Reshaping a nanobody against an HPr domain-containing protein

The surface this nanobody covers centres on a helix near the target's C-terminus, together with the loop leading into it and a nearby strand. The target is an HPr domain-containing protein from Candidatus Pacearchaeota, and the sequence shown may be just one domain. Every structure and every effect on binding described here is predicted by computer, not measured.

Target sequence: MLMTILSDRIEVDSRDFYEEDILIRDFLGIHQRPSRAIAILAGKYEGDVRISYGSCEADAKSEMEVMLLSVIGGETVRLKVSKKYENYFSVANNIISLMSSELMTPISTILVSTN

Starting nanobody: QVQLVESGGGLVQAGGSLRLSCAASGRTEGINITGWFRQAPGKEREFVAVVSATGSRIDYAHSVKGRFTISRDNAKNTVYLQMNSLKPEDTAVYYCAVDVLLGPYDGENYWGQGTQVTVSS

In silico complex, binder last:
């Protein structure tokens, strides 16, 4: 007999956030293409993902909101990932790796159509 | 593919200590994070601790913070969980798991078989 536990997601405390300051090393900053890449990564997580810069905060799942933060290179932003689901750390680590890159969207990636 | 083997579980009295090991083998180059999780009978799996591939980022569940320490030895492809001040509530099967990057937007999880930890009062 199969015991079925109805569909509760494994949750960590939803009011707790994993937070990290990120220095934006890419001198082009967080323009449209990095904003899209960030939104794709954040979109894989069901809980809240936020990026704050100065007095502004964006839903990291929204390419437009992230782009409108207008972060230039050399600035520091704060990533916040709700600890609602057990994969929060994996998602945070992926976003931090992207945002800390000296080239968030390499020109070769943009120009190389495919192989 | 990555294989994970947990070890170090056993029976221990409350207040005691155990060290769990998670040895990784196979195609380990893409491991992004390694975590420890636990599941007691009749309960959902619970997050315990997690560490990044470089060891630079670590987080813990509130219930174990201050008592458990996660660490890694990259030369041995092994992640440890030092469990101190154990309580009966820590009784569970402990699993290690890794997230492996397959591409810029893609990953895959691998899990170990689990090791039983039993804390008697």
């Amino acid at each position: 007999m199969l015991m079925t536990i109805l569909s509760d997601r494994i949750e960590v405390d939803s009011r707790d956030f994993y937070e990290e300051d990120i220095l934006i090393r890419d001198f082009l900053g967080i323009h449209q293409r990095p904003s899209r890449a960030i939104a794709i990564l954040a979109g894989k997580y069901e809980g809240d993902v936020r990026i704050s810069y100065g007095s502004c905060e964006a839903d990291a799942k929204s390419e437009m909101e992230v782009m409108l933060l207008s972060v230039i290179g050399g600035e520091t932003v704060r990533l916040k990932v709700s600890k609602k689901y057990e994969n929060y750390f994996s998602v945070a680590n992926n976003i931090i790796s992207l945002m800390s890159s000296e080239l968030m969207t390499p020109i070769s990636t943009i120009l190389v159509s495919t192989n | 593919q990555v294989q994970l083997v947990e070890s170090g579980g056993g029976l221990v009295q409350a207040g005691g200590s155990l060290r769990l090991s998670c040895a990784a083998s196979g195609r380990t180059e893409g491991i992004n994070i390694t975590g420890w999780f636990r599941q007691a009978p009749g309960k959902e799996r619970e997050f315990v601790a997690v560490v990044s591939a470089t060891g630079s980022r670590i987080d813990y569940a509130h219930s174990v913070k201050g008592r458990f320490t996660i660490s890694r030895d990259n030369a041995k492809n092994t992640v440890y969980l030092q469990m101190n001040s154990l309580k009966p509530e820590d009784t569970a099967v402990y699993y290690c798991a890794v997230d492996v990057l397959l591409g810029p937007y893609d990953g895959e999880n691998y899990w170990g078989q689990g090791t039983q930890v039993t804390v008697s009062s």

Numbering runs sequentially along each chain and follows no antibody scheme. All replacements are in the nanobody, whose binding loops are CDR1, CDR2 and CDR3. Each mutant is compared with the parent sequence, meaning the best design up to that point.

What does p.Arg57Asn/p.Pro104Ala do? Arg57, in CDR2, forms a salt bridge with target Glu20, lies against Phe89 and Ile96, and hydrogen-bonds to Asn93. Pro104, in CDR3, grazes target Leu41. The result is a predicted loss, with no reliable placement of the nanobody. Asparagine is short and uncharged, so the missing arginine is the likelier cause, although two residues change together.

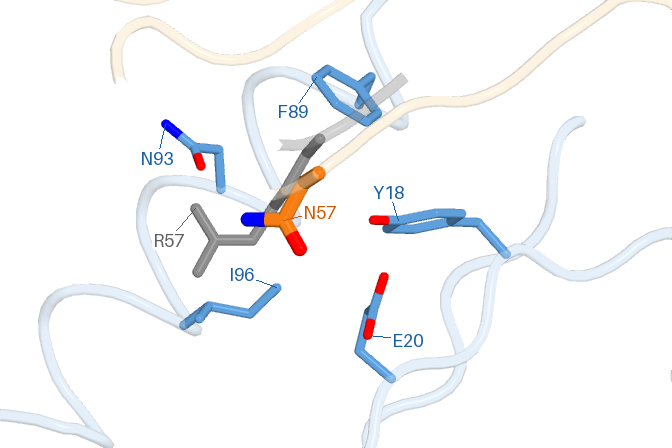
The p.Arg57Asn site with target Glu20, Phe89, Asn93 and Ile96; close-ups show the old side chain in gray, the new in orange and the target in blue. The close-ups each come from a single predicted structure, whose polar contacts are dashed; some don't hold up in repeat predictions, and the text doesn't count them.

How does p.Arg57Gln fare alone, at the same position spanning target Glu20, Phe89, Asn93 and Ile96? It underperforms badly in silico, and the binding mode becomes uncertain. This loss belongs to position 57. Glutamine can donate hydrogen bonds, but probably lacks the reach and charged tip to serve strand and helix together.

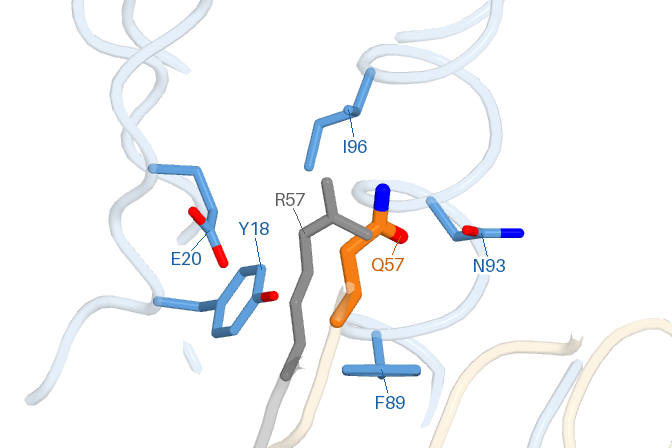
The p.Arg57Gln site with target Glu20, Phe89, Asn93 and Ile96.

What follows from p.Val51Ala/p.Tyr105Asn? Val51, in CDR2, just brushes target Phe89. Tyr105, in CDR3, rests on target Ala37, Ile40 and Leu41, with a backbone hydrogen bond to Lys44. A large predicted loss follows, and no dependable complex emerges. Asparagine suits that nonpolar patch poorly, but shrinking Val51 could also loosen the nanobody's own packing.

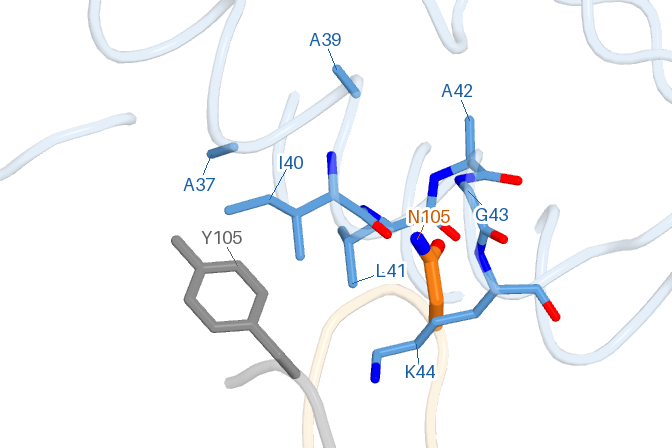
The p.Tyr105Asn site on the parent's pose, with target Ala37, Ile40, Leu41 and Lys44.

What happens with p.Ile33Val, in CDR1, where isoleucine sits against target Phe89, Ser90 and Asn93? The mutant outperforms in silico and becomes the parent sequence. Valine keeps those partners, the nanobody shifts, and its Asn32 gains a hydrogen bond to the backbone of target Ser90. Trimming one carbon may let the loop settle more snugly on the helix.

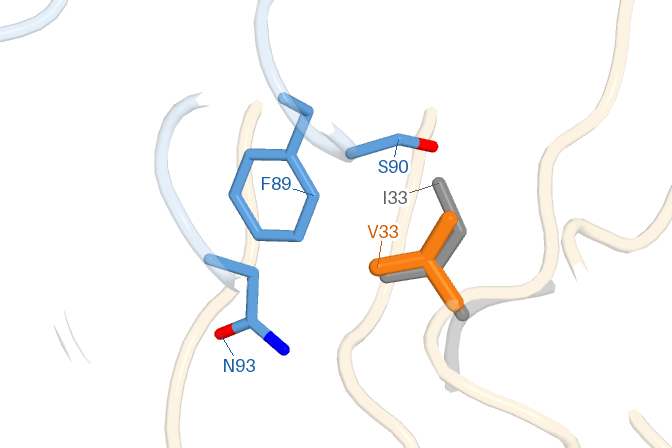
The p.Ile33Val site with target Phe89, Ser90 and Asn93.

What is the effect of p.Asn32Trp/p.Ser52Gly? Asn32 hydrogen-bonds to target Asn93, Asn94 and the Ser90 backbone, while Ser52, in CDR2, skims Phe89 and Asn93. The predicted loss is large, and the nanobody finds no convincing position. A bulky indole is unlikely to reproduce the small amide's bonds, and glycine may make CDR2 more flexible.

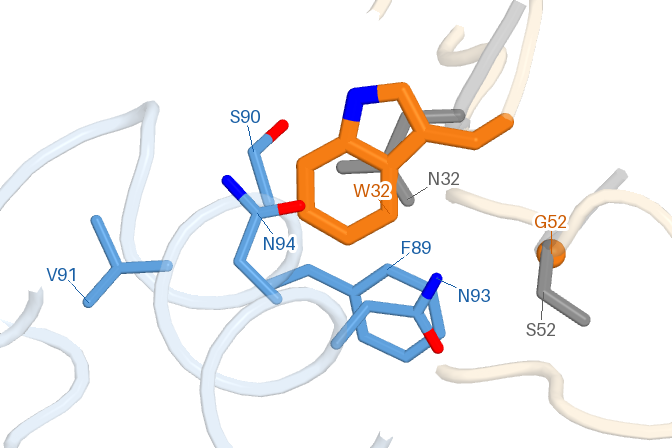
The p.Asn32Trp/p.Ser52Gly sites on the parent's pose, with target Phe89, Ser90, Asn93 and Asn94.

How does the complex respond to p.Ile58Leu/p.Asp99Phe? Ile58, in CDR2, has only a glancing contact with target Phe89, and Asp99, in CDR3, lies against Ser90. This mutant underperforms by a wide margin in silico, leaving its arrangement unresolved. A rigid ring may crowd the helix at Ser90, though the leucine could share the blame.

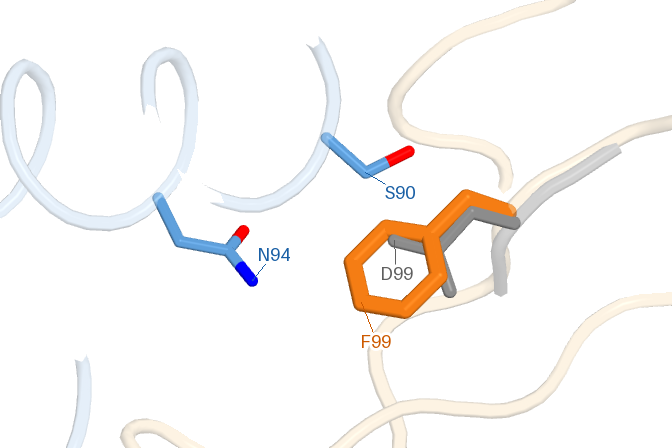
The p.Asp99Phe site on the parent's pose, with target Ser90 and Asn94.

What about p.Asp59Tyr/p.Tyr105Leu? Asp59, in CDR2, pairs with the charge of target Lys83, hydrogen-bonds to Tyr88 and touches Phe89. Tyr105 still covers target Ala37, Ile40 and Leu41 and bonds to Lys44 through its backbone. The answer is a large predicted loss, without a trustworthy structure. Tyrosine cannot supply the salt bridge at 59, a plausible cause that cannot be separated from the leucine's effect.

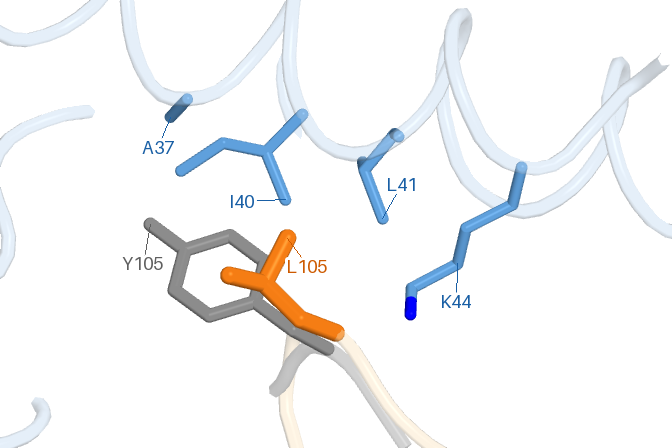
The p.Tyr105Leu site on the parent's pose, with target Ala37, Ile40, Leu41 and Lys44.

What comes of p.Asp106Pro/p.Glu108Tyr, at two acidic CDR3 residues with no lasting target contact? It brings a predicted gain, and both replacements are carried forward. Pro106 meets target Lys44 and makes a backbone hydrogen bond to Asn87, while Tyr108 lies against Glu86. The nanobody shifts, and its Tyr105 lets go of target Ile40, Leu41 and Lys44. Removing negative charge near Glu86 may help, as may stiffening the loop.

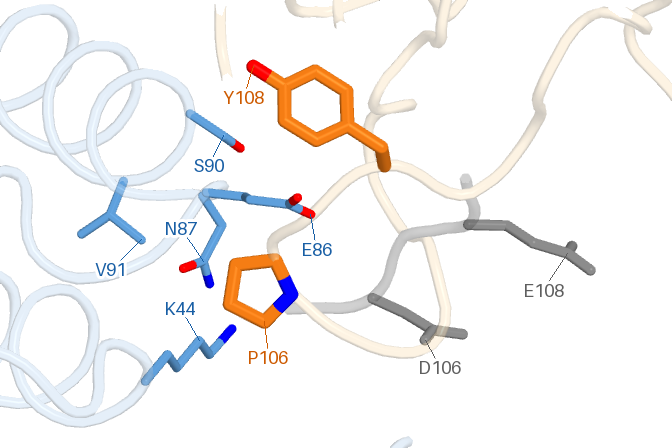
The p.Asp106Pro/p.Glu108Tyr sites with target Lys44, Glu86 and Asn87, the old binder laid onto the new pose.

How does p.Arg57Lys compare? In this parent, Arg57 rests on target Phe89 and Ile96 and hydrogen-bonds to Asn93. The mutant underperforms in silico. Lysine touches Glu20, Phe89 and Ile96 but loses the Asn93 bond, while nanobody Leu102 picks up packing and a backbone hydrogen bond with target Asn94. Positive charge alone seems insufficient: arginine's broad, flat tip probably matters too.

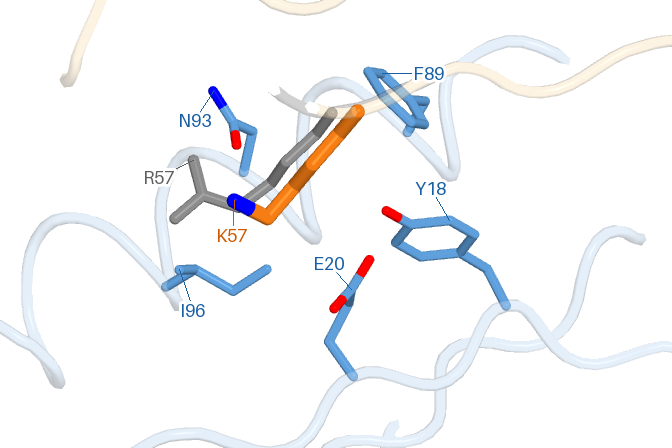
The p.Arg57Lys site with target Glu20, Phe89, Asn93 and Ile96.

Where does p.Asp99Tyr/p.Pro106Phe lead? Asp99 sits against target Ser90, and Pro106 touches Lys44 and bonds through its backbone to Asn87. It leads to a large predicted loss and an ill-defined complex. Another ring at 99 may again be too bulky, and removing proline may relax a useful bend in CDR3.

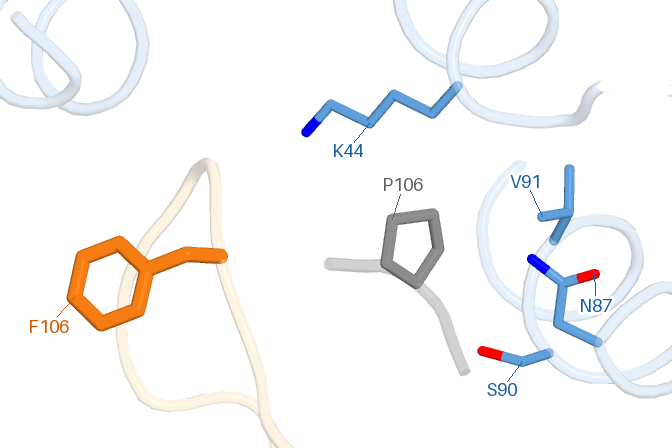
The p.Pro106Phe site on the parent's pose, with target Lys44, Asn87, Ser90 and Val91.

What does p.Arg57Met/p.Asp99Gln bring? Arg57 contacts target Phe89, Ile96 and Asn93, and Asp99 contacts Ser90. In silico the mutant underperforms severely, with no settled docking. Methionine can mimic arginine's nonpolar stem but not its hydrogen-bonding tip. Because position 57 is already known to be sensitive, little can be concluded about Gln99.

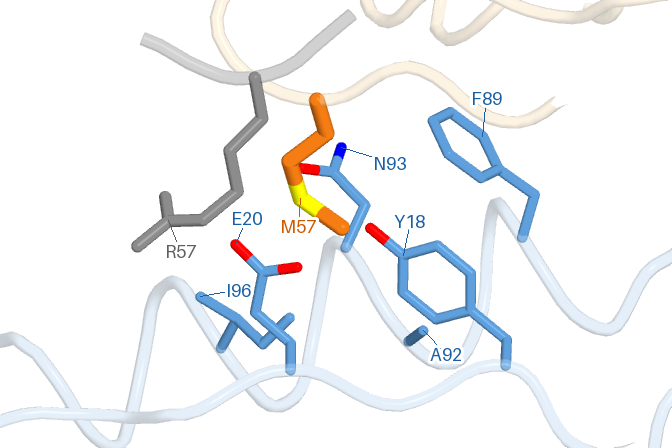
The p.Arg57Met site with target Glu20, Phe89, Asn93 and Ile96.

How do the two CDR2 replacements p.Arg57Val/p.Asp59Asn behave? Arg57 lies across target Phe89 and Ile96 and bonds to Asn93. Asp59 touches target Tyr18 and Phe89, hydrogen-bonds to Tyr88 and forms the Lys83 salt bridge. A heavy predicted loss results, and the placement is unreliable. Valine is probably too short, and asparagine keeps aspartate's shape without its charge, so either could be responsible.

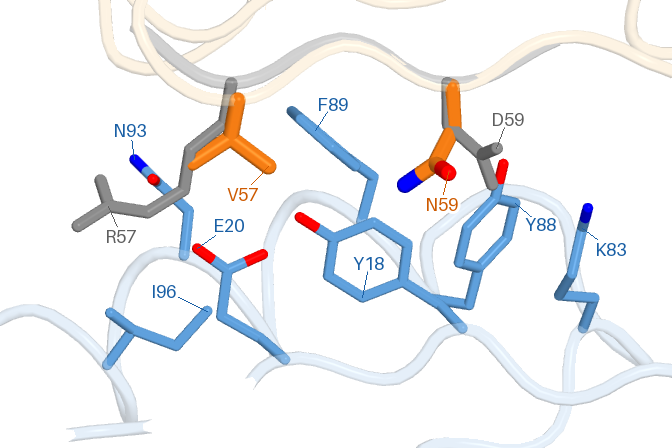
The p.Arg57Val/p.Asp59Asn sites on the parent's pose, with target Tyr18, Lys83, Tyr88, Phe89, Asn93 and Ile96.

What changes with p.Ser52Asn/p.Val100Leu? Ser52 lightly touches target Phe89 and Asn93, while Val100, in CDR3, has no consistent partner. The mutant outperforms in silico and takes over as the parent sequence. Asn52 still only grazes the helix and Leu100 makes no stable contact, but nanobody Leu102 now meets target Leu41 and Asn94, with a backbone hydrogen bond to the latter. The replaced residues' contacts do not explain the gain, which may reflect loop shape.

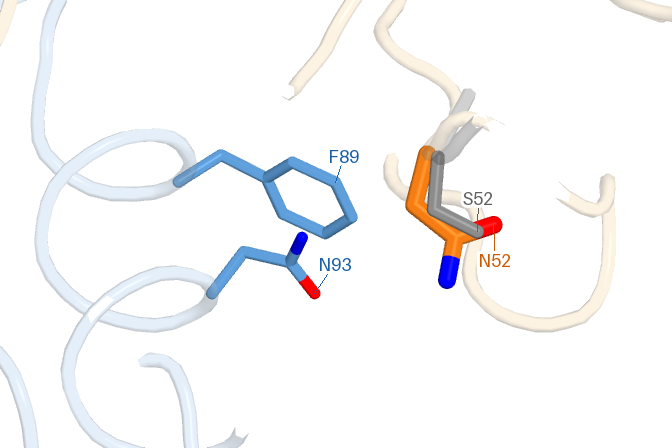
The p.Ser52Asn site with target Phe89 and Asn93.

What is predicted for p.Asn32Ser/p.Asn52Met? Asn32 holds its hydrogen bonds to target Ser90, Asn93 and Asn94, and Asn52 is at the fringe of Phe89 and Asn93. The outcome is a large predicted loss. Met52 does pack against Phe89 and Asn93, but Ser32 loses the bonds and scarcely reaches Asn93. Extra packing apparently cannot replace that polar network.

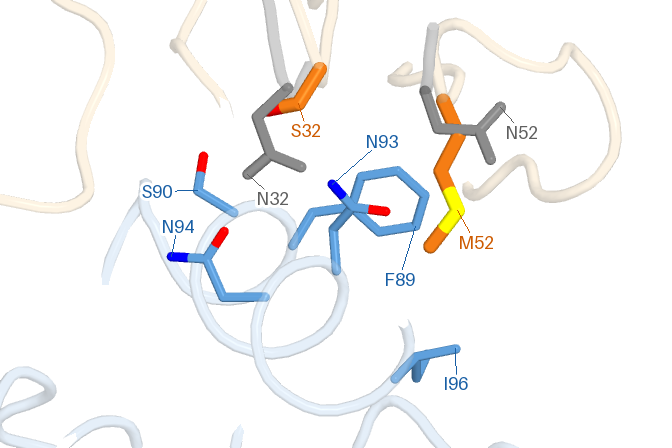
The p.Asn32Ser/p.Asn52Met sites with target Phe89, Ser90, Asn93 and Asn94.

How does p.Pro104Asn/p.Tyr108Phe perform? Pro104 now brushes target Lys44, and Tyr108 brushes Glu86 and Asn87. It is about level in silico, so the parent sequence stays. Asn104 makes a backbone hydrogen bond to Lys44, Phe108 grazes Glu86 and Ser90, and nanobody Leu102 loses target Leu41 and Asn94. These changes may cancel, and the hydroxyl at 108 appears dispensable in this pairing.

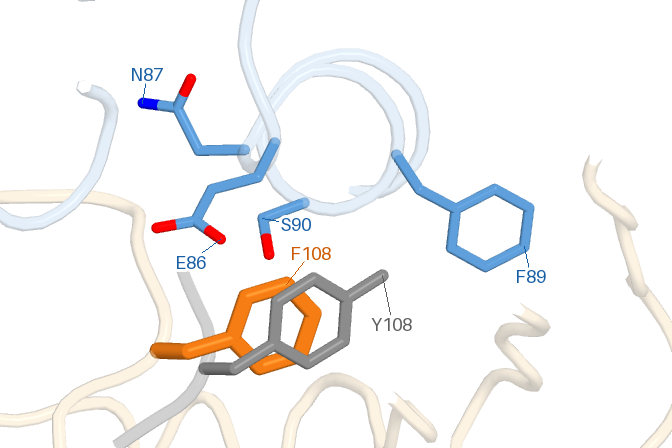
The p.Tyr108Phe site with target Glu86, Asn87 and Ser90.

What results from p.Pro106Gly/p.Gly107Lys, in CDR3? Pro106 rests on target Lys44 and Val91 and bonds through its backbone to Asn87, while Gly107 skims Asn87 and Ser90. There is a predicted loss. Gly106 only brushes Asn87 and Lys107 finds no steady partner. Nanobody Leu102 loses its hold, although Tyr105 regains target Leu41 and Lys44, and Asn52 meets Phe89. The proline–glycine pair may set a turn that presents the backbone to Asn87.

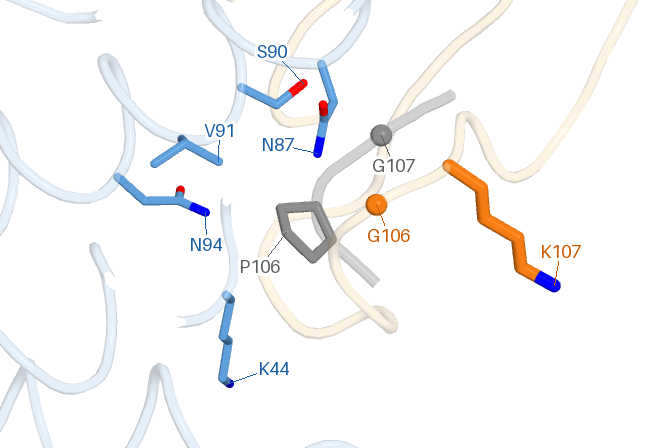
The p.Pro106Gly/p.Gly107Lys sites with target Lys44, Asn87, Ser90 and Val91.

What does p.Asn32Lys/p.Tyr108Arg do? Asn32 bonds to target Ser90, Asn93 and Asn94, and Tyr108 lightly contacts Glu86 and Asn87. The mutant underperforms in silico. The nanobody docks differently, with Lys32 against target Glu65 and Arg108 lacking any stable contact. Losing the amide's bonds may release the helix, and the added positive charge may favor another surface.

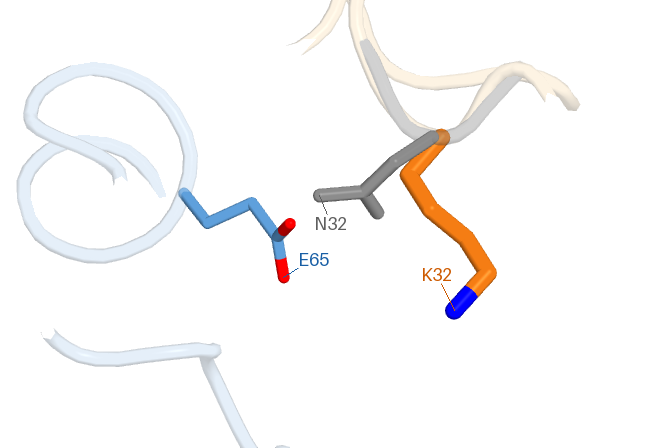
The p.Asn32Lys site with target Glu65, the old binder laid onto the new pose.

What is the effect of p.Asp99Met/p.Gly103Ser, both in CDR3? Asp99 touches and hydrogen-bonds to target Ser90, and Gly103 grazes Lys44. A predicted gain makes this the parent sequence. Met99 lies along Asn87 and Ser90, while Ser103 has no lasting contact. Nanobody Asn52 now packs against and bonds to target Asn93, and Tyr108 settles on Glu86. Meanwhile Val33 leaves Asn93, and Leu102 loses Leu41 and its bond to Asn94. Flexible, nonpolar methionine may fit where rings could not, though Ser103 may also contribute.

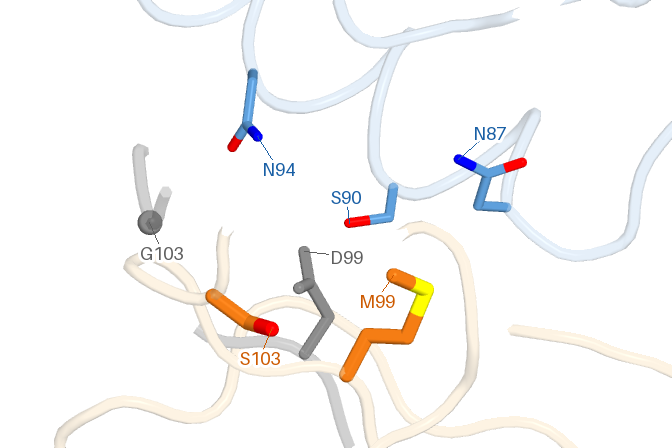
The p.Asp99Met/p.Gly103Ser sites with target Asn87, Ser90 and Asn94.

How does p.Val33Phe/p.Arg57Val turn out? Val33 sits on target Phe89 and Ser90. Arg57 has a salt bridge to target Glu20, lies over Phe89 and Ile96, and bonds to Asn93. The predicted loss is large, and no credible binding mode remains. Phenylalanine adds bulk where trimming helped, and valine gives up arginine's reach, so both may hurt.

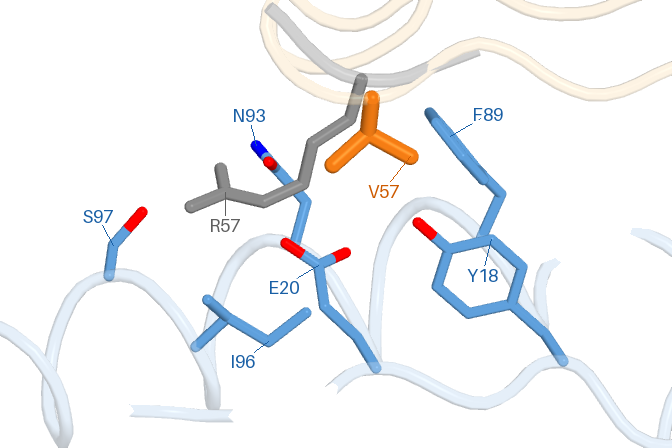
The p.Arg57Val site on the parent's pose, with target Glu20, Phe89, Asn93 and Ile96.

The best design overall carries p.Ile33Val/p.Ser52Asn/p.Asp99Met/p.Val100Leu/p.Gly103Ser/p.Asp106Pro/p.Glu108Tyr. It far outperforms the starting nanobody in silico, and its interface is modelled with confidence.

Final nanobody: QVQLVESGGGLVQAGGSLRLSCAASGRTEGINVTGWFRQAPGKEREFVAVVNATGSRIDYAHSVKGRFTISRDNAKNTVYLQMNSLKPEDTAVYYCAVMLLLSPYPGYNYWGQGTQVTVSS

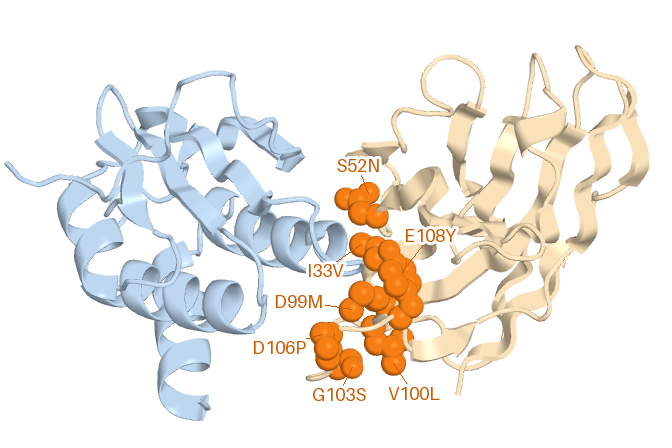
The whole final complex, with the target pale blue, the nanobody pale orange and side chains that differ from the start as orange spheres.

For this target, the predictions favor nonpolar cover for Phe89 surrounded by well-placed polar groups. Nanobody Val33 and Val50 supply that cover, helped by Arg57 and Asp59. Small amides at binder positions 32 and 52 suit the polar face of the helix: Asn32 bonds to target Ser90, Asn93 and Asn94, and Asn52 to Asn93. Arginine at 57 has the firmest support, linking target Glu20 to the helix and outperforming even lysine. Nanobody Asp59 complements target Lys83 and Tyr88, and framework Arg45, never varied, pairs with target Glu86.

In CDR3, the predictions favor methionine at 99 against target Asn87 and Ser90, proline at 106 with its backbone bonded to Asn87, and an aromatic ring at 108 beside Glu86, though each arrived alongside another replacement. They weigh against replacing Arg57 and, on evidence from paired replacements only, against losing Asn32, Pro106 or the charge of Asp59, or putting rings at binder positions 33 and 99.